A phenylalanine sits on a helix of this target, with glutamates and aspartates along the same helix and greasy side chains on the strands nearby. The target is a DUF6894 family protein from Bradyrhizobium, possibly just one domain of it, and the binder is a nanobody of 114 residues.

Target sequence: MTRYYFDLRDGDIFIKDAEGLELLDIAEAQIEAAEFLCDMVKDISMREALLPGYPMSVEVRQADQIVLILGFTFPKRS

Starting nanobody: QVQLVESGGGLVQAGGSLRLSCAASGSIYSRSSMGWYRQAPGKQRELVAAINRIGYITYADSVKGRFTLSRDNAKNTVYLQMNSLKPEDTAVYYCNVRYRGDYWGQGTQVTVSS

Structure prediction before any mutation:
């Protein structure tokens, strides 16, 4: 069991995960990061105004090192 | 498995306030997003407000500035403070817990009379 931290980046907003999760290995951390990102995508789909060009990502840390980043961006609107 | 306890709905005049609460199982609570959706007759269920496990809050544009979502981790509970209520806020409000799928409460009716 190892503690992984799931930091959120939403454009210029950065939220550091202070609590973390005890998980078996990096494979479980990948699943949790994907679920976290998917939840963020679902929440964004309900906004009337999208934040064009802004990246959204989940940065997974172990022992103060980033071990995985999952993310996406919306294309800019003209 | 996942237990959700909702409370706080009712009838209120326009301009009034209500506070909804939703409590969830401890282990699921700490690993999940929680929030509120609503569904008016003839409409699709829509997000009202949600908070993820690290504290990031998303509001629907229609409620920003009027509704406040908060969380009490000691009680495994999220609260939705609804101020300046309008008749168009009338709906069944559902607590949602999201952790590898969605879990829904039974719904609570909020009715705002003009």
């Amino acid at each position: 069991m190892t503690r992984y931290y799931f930091d959120l980046r939403d454009g210029d907003i950065f939220i550091k995960d202070a609590e973390g999760l005890e998980l078996l290995d990096i494979a479980e951390a990948q699943i949790e990061a994907a679920e976290f990102l998917c939840d963020m995508v679902k929440d964004i789909s309900m906004r009337e105004a999208l934040l064009p060009g802004y990246p959204m990502s989940v940065e997974v840390r172990q022992a103060d090192q980033i071990v995985l980043i999952l993310g996406f961006t919306f294309p800019k609107r003209s | 498995q996942v237990q959700l306890v909702e409370s706080g709905g009712g009838l209120v005049q326009a301009g009034g306030s209500l506070r909804l609460s939703c409590a969830a199982s401890g282990s699921i609570y700490s690993r999940s997003s929680m929030g509120w959706y609503r569904q008016a007759p003839g409409k699709q269920r829509e997000l009202v407000a949600a908070i993820n496990r690290i504290g990031y809050i998303t509001y629907a544009d229609s409620v920003k500035g009027r509704f406040t979502l908060s969380r009490d981790n000691a009680k495994n509970t999220v609260y939705l403070q609804m101020n300046s209520l309008k008749p168009e806020d009338t709906a069944v409000y559902y607590c949602n817990v999201r952790y590898r799928g969605d879990y829904w409460g039974q719904g609570t009716q909020v009715t705002v009379s003009s």

Every structure here is computed, and each change in binding is a prediction model's score for the interface, with nothing measured. Numbering runs straight along each chain, without an antibody scheme, which makes that phenylalanine the target's Phe36. Mutations are always in the nanobody, and each variant is built on and compared with the best design so far. The model cannot place the starting nanobody on the target with confidence.

The first variant is T58N, in the CDR2 loop, where Thr58 has no reliable contacts to describe. The score is essentially unchanged. Exchanging one small polar side chain for another leaves the placement just as uncertain, and the starting design stays.

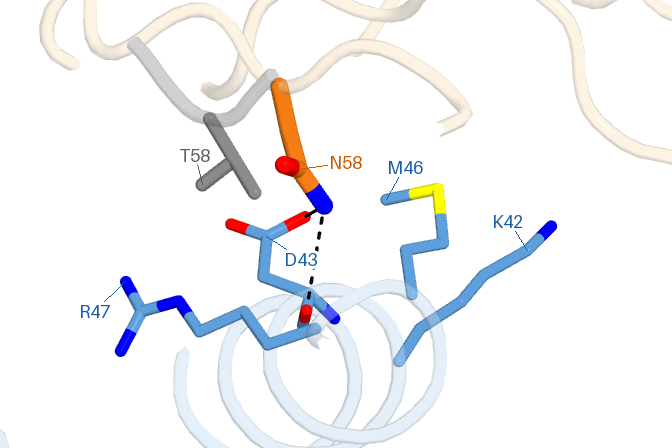
T58N near the target's Lys42, Asp43, Met46 and Arg47; in the close-ups, old side chains are gray, new ones orange and target residues blue. Only one of the repeated predictions is pictured each time, with dashes for its possible hydrogen bonds; the text follows the consensus of the predictions, so the two can differ.

S32R lengthens a CDR1 serine, also without known contacts, into a positively charged arginine. This variant scores level with the start. The target offers plenty of acidic partners, but the added charge does not produce a convincing pose, and the mutation is set aside.

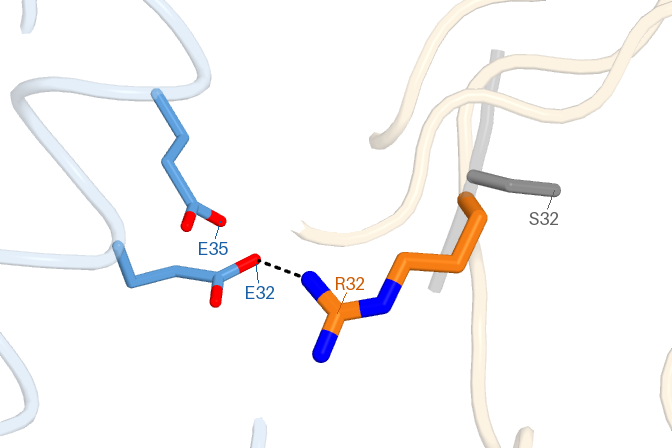
S32R with the target's Glu32 and Glu35.

S30N+R31I+N52Y changes two CDR1 residues and one in CDR2, none of which has an established partner. The result is far superior by the score and becomes the best design so far. The nanobody now has a defined pose. Tyr52 lies against the target's Phe36, Asp39 and Met40 and hydrogen bonds to Asp43, while Asn30 rests on the target's Leu21 and Ile31 makes no consistent contact. A tyrosine suits such a mixed surface, with a ring for the greasy part and a hydroxyl for the acid, though this variant alone cannot divide the credit.

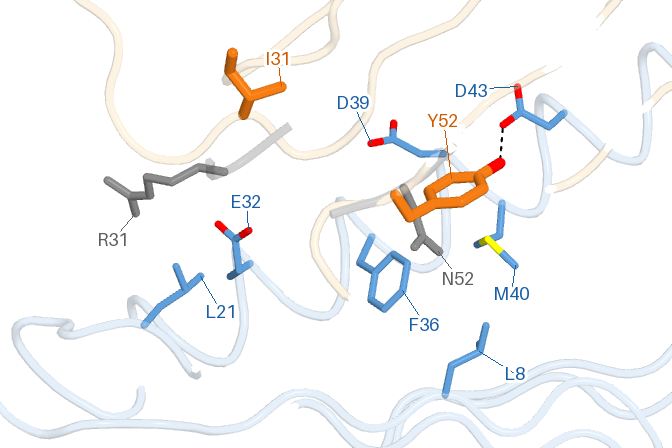
N52Y and R31I of S30N+R31I+N52Y, with target residues including Leu21, Phe36, Asp39, Met40 and Asp43.

Next door in CDR2, Arg53 forms a salt bridge with the target's Asp17 and leans on Leu21. R53Q puts a neutral glutamine there, and the variant is far inferior by the score. The model can no longer settle on a pose. Glutamine can donate hydrogen bonds, but it probably lacks the charge and reach this spot calls for.

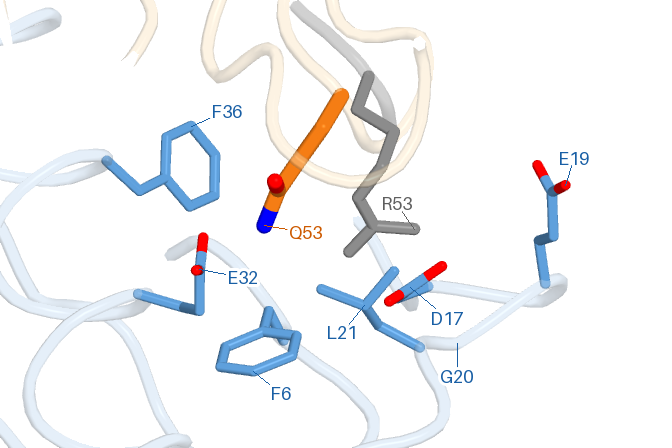
R53Q with the target's Asp17, Glu19, Leu21 and their neighbors.

R53N replaces the same arginine, with its links to Asp17 and Leu21, by a shorter amide. By the score, this too is far inferior, and the placement is again uncertain. The two substitutions together suggest that polarity is not enough at this acidic loop of the target. Arg53 stays.

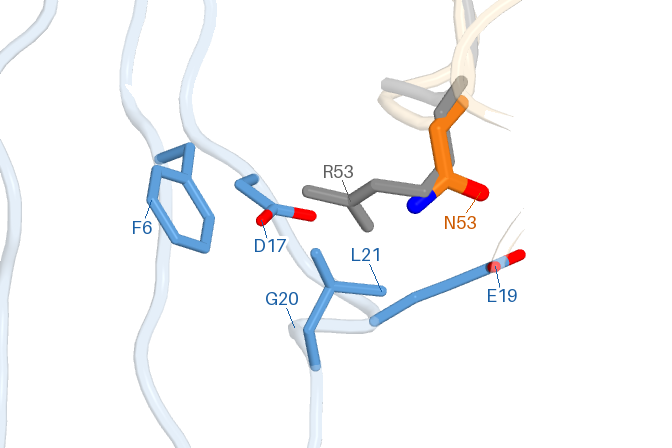
R53N beside the target's Phe6, Asp17, Glu19, Gly20 and Leu21.

Y29P+Y52N+T58N touches both loops. Beforehand, Tyr29 hydrogen bonds to the backbone of the target's Glu22, Tyr52 covers the helix around Phe36, and Thr58 hydrogen bonds to the target's Arg47. The combination proves inferior by the score and is dropped. The nanobody docks differently, with Pro29 against the target's Glu19, Asn58 against Met46, and Asn52 holding nothing steadily. Losing the ring at 52 is a plausible cause, but the other mutations cloud the picture.

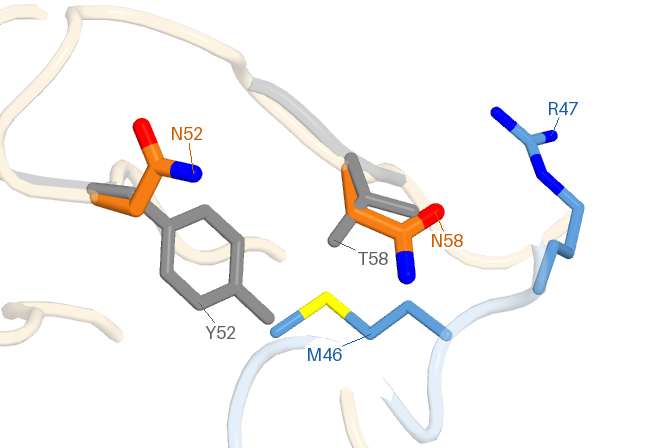
Y52N and T58N of Y29P+Y52N+T58N, superimposed on the earlier binder, with the target's Met46 and Arg47.

N30F puts an aromatic ring where Asn30 touches the target's Leu21. The score barely moves. Phe30 keeps that contact and also reaches the target's Glu32, while the hydrogen bond from Thr58 to Arg47 disappears. The extra hydrophobic surface brings no net predicted gain, so Asn30 remains.

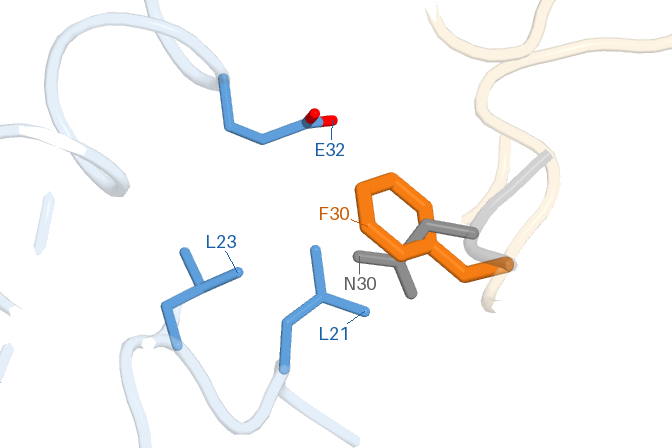
N30F with the target's Leu21, Leu23 and Glu32.

Y52S trims away the ring that sits on the target's Phe36, Asp39 and Met40 and bonds to Asp43. The score ranks this variant as inferior. Ser52 finds no lasting partner, and the pose changes. Serine still has a hydroxyl, but presumably it is too short to cover the helix or deliver that hydroxyl to Asp43.

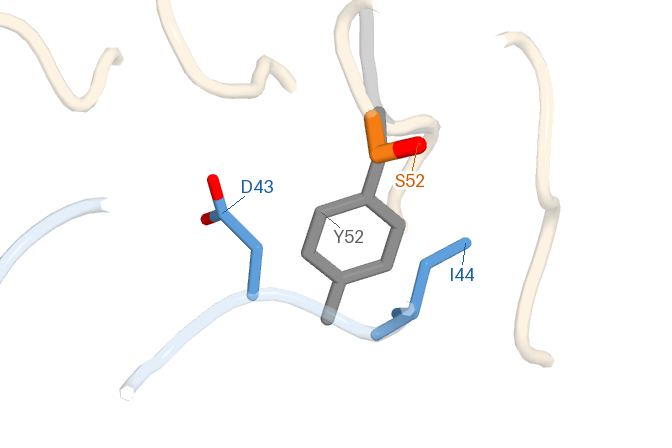
Y52S, with the two binders superimposed, near the target's Asp43 and Ile44.

Ile54, in CDR2, nestles among the target's Leu8, Ile15, Asp17 and Phe36. I54Y makes it larger and aromatic, and the outcome is far inferior by the score. No dependable pose survives. The likely explanation is that this mostly greasy spot between strands and helix fits a compact, branched side chain and cannot accommodate a tyrosine.

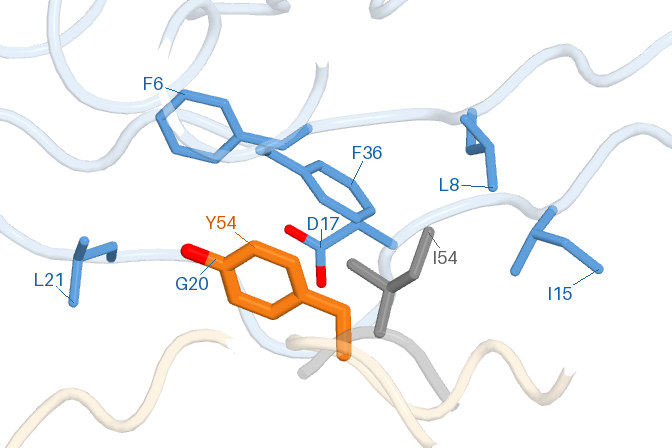
I54Y among target residues including Leu8, Ile15, Asp17 and Phe36.

Y52N on its own restores the starting asparagine in place of the tyrosine that spans the target's helix from Phe36 to Asp43. It is inferior by the score. Like serine, Asn52 makes no stable contact, and the nanobody sits in another orientation. With Asn30 and Ile31 still present, this variant shows that Tyr52 itself contributes to the predicted binding.

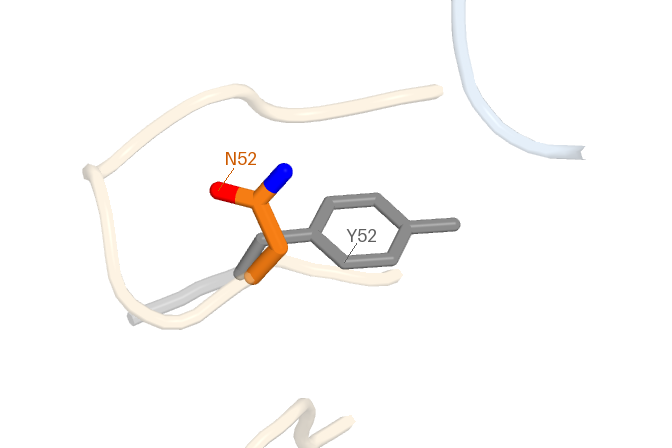
Y52N, with the two binders superimposed and no target residue close enough to draw.

N30W+Y52K+R100Y alters all three CDRs. Asn30 rests on the target's Leu21, Tyr52 covers the Phe36 patch, and Arg100 only grazes Glu35. The variant comes out far inferior by the score, with no trustworthy pose. It adds bulk in two places and removes a useful ring in another, and these effects cannot be separated here.

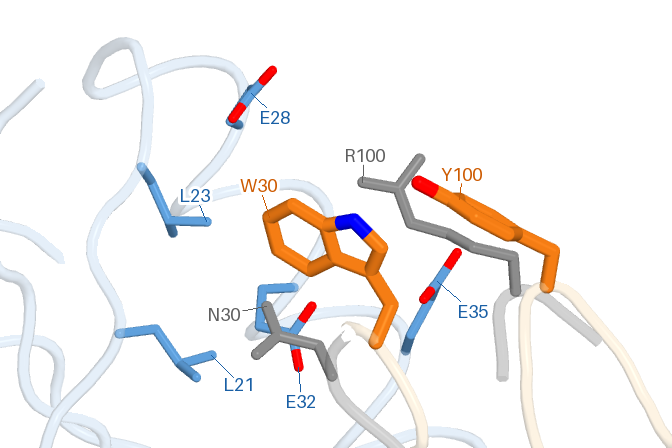
N30W and R100Y of N30W+Y52K+R100Y, overlaid on the earlier design, with the target's Leu21, Leu23, Glu28, Glu32 and Glu35.

S32R now goes into the design carrying Asn30, Ile31 and Tyr52, where Ser32 just brushes the target's Asp39. This time it is superior by the score, giving a new best design so far. Arg32 lies along the target's Glu35 and forms salt bridges with Glu35 and Asp39, and the nanobody's framework Leu47 gains contact with the target's Met46. The same mutation made no difference at the start, so the charge seems to pay off only once other residues hold it facing the acids.

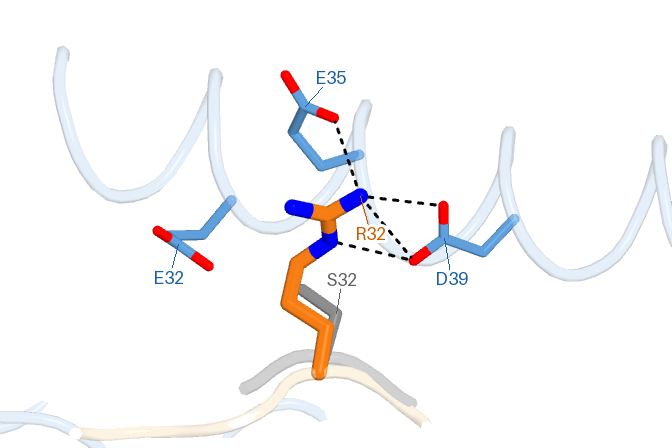
S32R with the target's Glu32, Glu35 and Asp39.

I54S puts a small polar residue in place of the isoleucine, which in this design touches the target's Ile15, Asp17 and Phe36. By the score it is far inferior, and the model loses confidence in the placement. Serine probably leaves the greasy spot unfilled. Taken with the tyrosine result, this points to a need for both the right size and hydrophobic character.

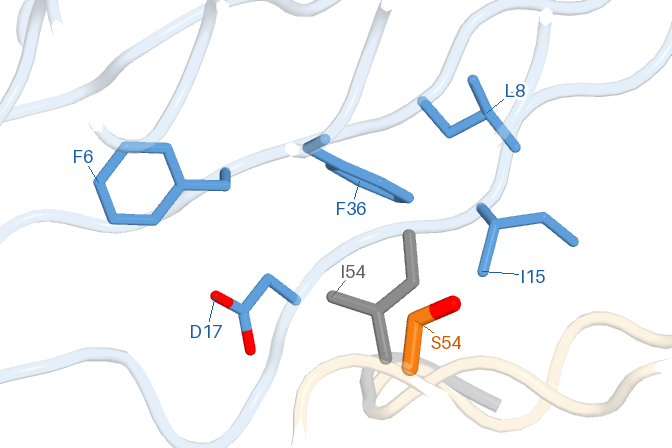
I54S with the target's Phe6, Leu8, Ile15, Asp17 and Phe36.

At the end of CDR2, Tyr59 makes only glancing contact with the target's Arg47. Y59D proves superior by the score and is carried forward. Asp59 hydrogen bonds to Arg47 through its backbone, and Thr58 trades its hydrogen bond to that arginine for a packing contact. The nanobody's Tyr56 now meets the target's Met56, and its Asp61 pairs backbone to backbone with the target's Glu48. No salt bridge to the new aspartate appears, so the benefit may be indirect, with this whole stretch settling better against the target.

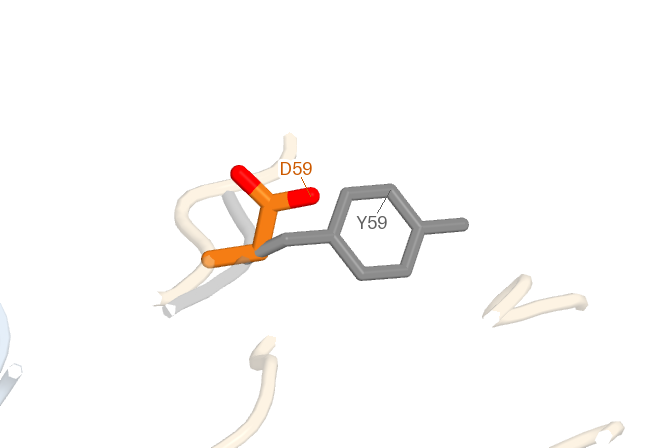
Y59D, with no target residue close enough to draw.

R32Y+Y52T+R98K changes the residues facing the target's helix. Arg32 pairs with Glu35 and Asp39, and Tyr52 covers the Phe36 patch. Arg98, in CDR3, forms salt bridges with Asp39 and Asp43, close to the like charge of the target's Lys42. The score finds this variant far inferior. In a different pose, Tyr32 takes over the surface around Phe36 and Met40 and hydrogen bonds to Asp10, Thr52 hardly reaches Asp43, and Lys98 rests on Lys42 and Asp43. The salt bridges from both arginines are gone, which may matter, though no one mutation can be blamed.

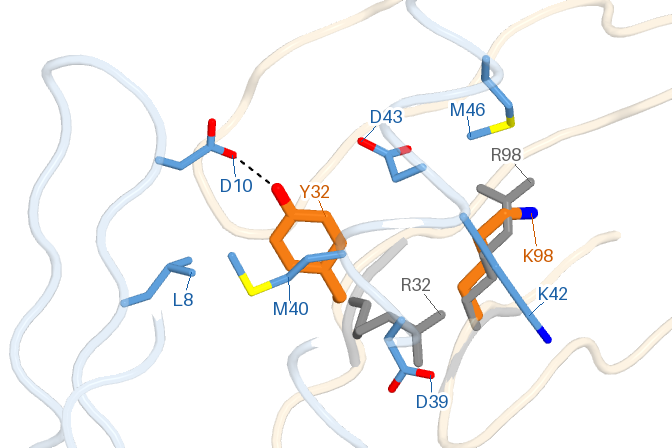
R32Y and R98K of R32Y+Y52T+R98K, superimposed on the earlier binder, with target residues including Asp10, Asp39, Met40, Lys42 and Asp43.

N30V offers the target's Leu21 a small hydrophobic partner instead of Asn30. The two designs are about equal by the score, and the asparagine is kept. Val30 touches the same leucine, while the backbone bond from Asp59 to Arg47 drops out. Since asparagine, phenylalanine and valine all serve, position 30 looks tolerant.

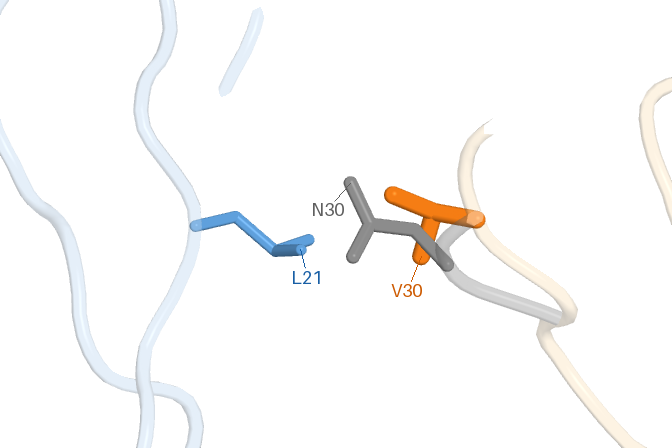
N30V beside the target's Leu21.

R32Y+D59F+R98L removes three charges: Arg32 and Arg98, which pair with the target's Glu35, Asp39 and Asp43, and Asp59, whose backbone bonds to Arg47. It is far inferior by the score. The pose shifts, with Tyr32 on the helix from Phe36 to Asp43, Leu98 on Asp39, Lys42 and Asp43, and Phe59 without a regular partner. The nanobody's Arg100 gains a salt bridge to the target's Glu32, but its Tyr37 loses a hydrogen bond to Asp43. Neutral packing seems a poor substitute for charge pairing on this helix, although the mutations are not tested separately.

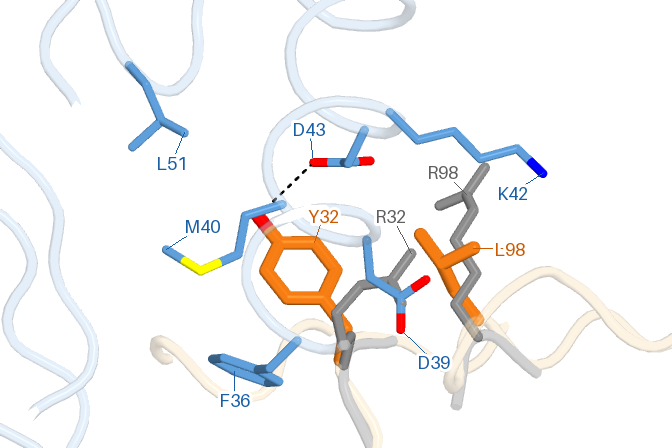
R32Y and R98L of R32Y+D59F+R98L, superimposed on the earlier binder, with target residues including Phe36, Asp39, Met40, Lys42 and Asp43.

Y52K by itself puts a positive charge where the tyrosine lies on the target's Phe36, Asp39 and Met40 and hydrogen bonds to Asp43. The variant is far inferior by the score. Yet Lys52 touches the same residues and makes a salt bridge with Asp43, so its own contacts do not explain the drop. Elsewhere, Arg98 gains contacts, while Tyr56 loses the target's Met56 and Asp61 loses Glu48 and Ala49. Perhaps a broad, rigid ring seats the loop in a way that neither flexible lysine nor the small polar residues can.

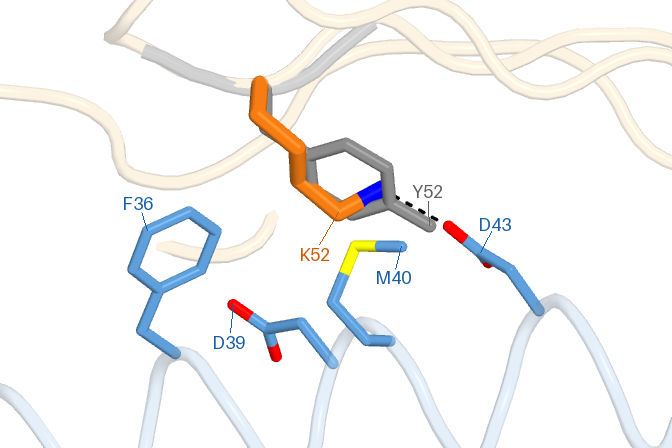
Y52K with the target's Phe36, Asp39, Met40 and Asp43.

The best design overall is the one made by Y59D, carrying S30N+R31I+S32R+N52Y+Y59D. It is far superior to the start by the score, and its predicted interface is confident.

Final nanobody: QVQLVESGGGLVQAGGSLRLSCAASGSIYNIRSMGWYRQAPGKQRELVAAIYRIGYITDADSVKGRFTLSRDNAKNTVYLQMNSLKPEDTAVYYCNVRYRGDYWGQGTQVTVSS

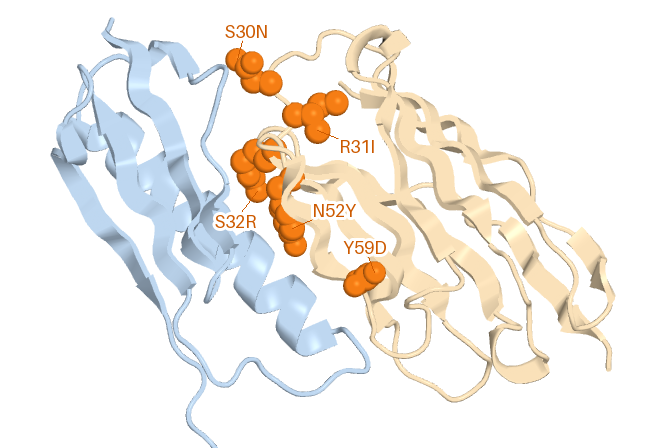
The final complex, with the target pale blue, the nanobody pale orange and the side chains that differ from the start as orange spheres.

For this target, the predictions favor a hydrophobic center supplied by CDR2, flanked by positive charge. The center needs a tyrosine at 52, covering the target's Phe36 and Met40 and bonding to Asp43, and a compact hydrophobic residue like isoleucine at 54, between Ile15 and Phe36. Arginine is favored at 53 for the target's Asp17, and at 32 for Glu35 and Asp39. The nanobody's Arg98 also pairs with the acidic helix, though it is never changed alone. Its Tyr56 on the strands and its framework Tyr37 and Leu47 near the target's Met46 extend the interface but go untested. Aspartate is preferred to tyrosine at 59, beside the target's Arg47, and position 30 accepts several kinds of side chain.

The predictions argue against small polar residues or lysine at 52, neutral amides at 53, and either a bulky ring or a small polar residue at 54. Combinations that replace both Arg32 and Arg98 also fare badly. Added charge is favored where it reaches the target's acids from an established pose and leaves the hydrophobic center intact.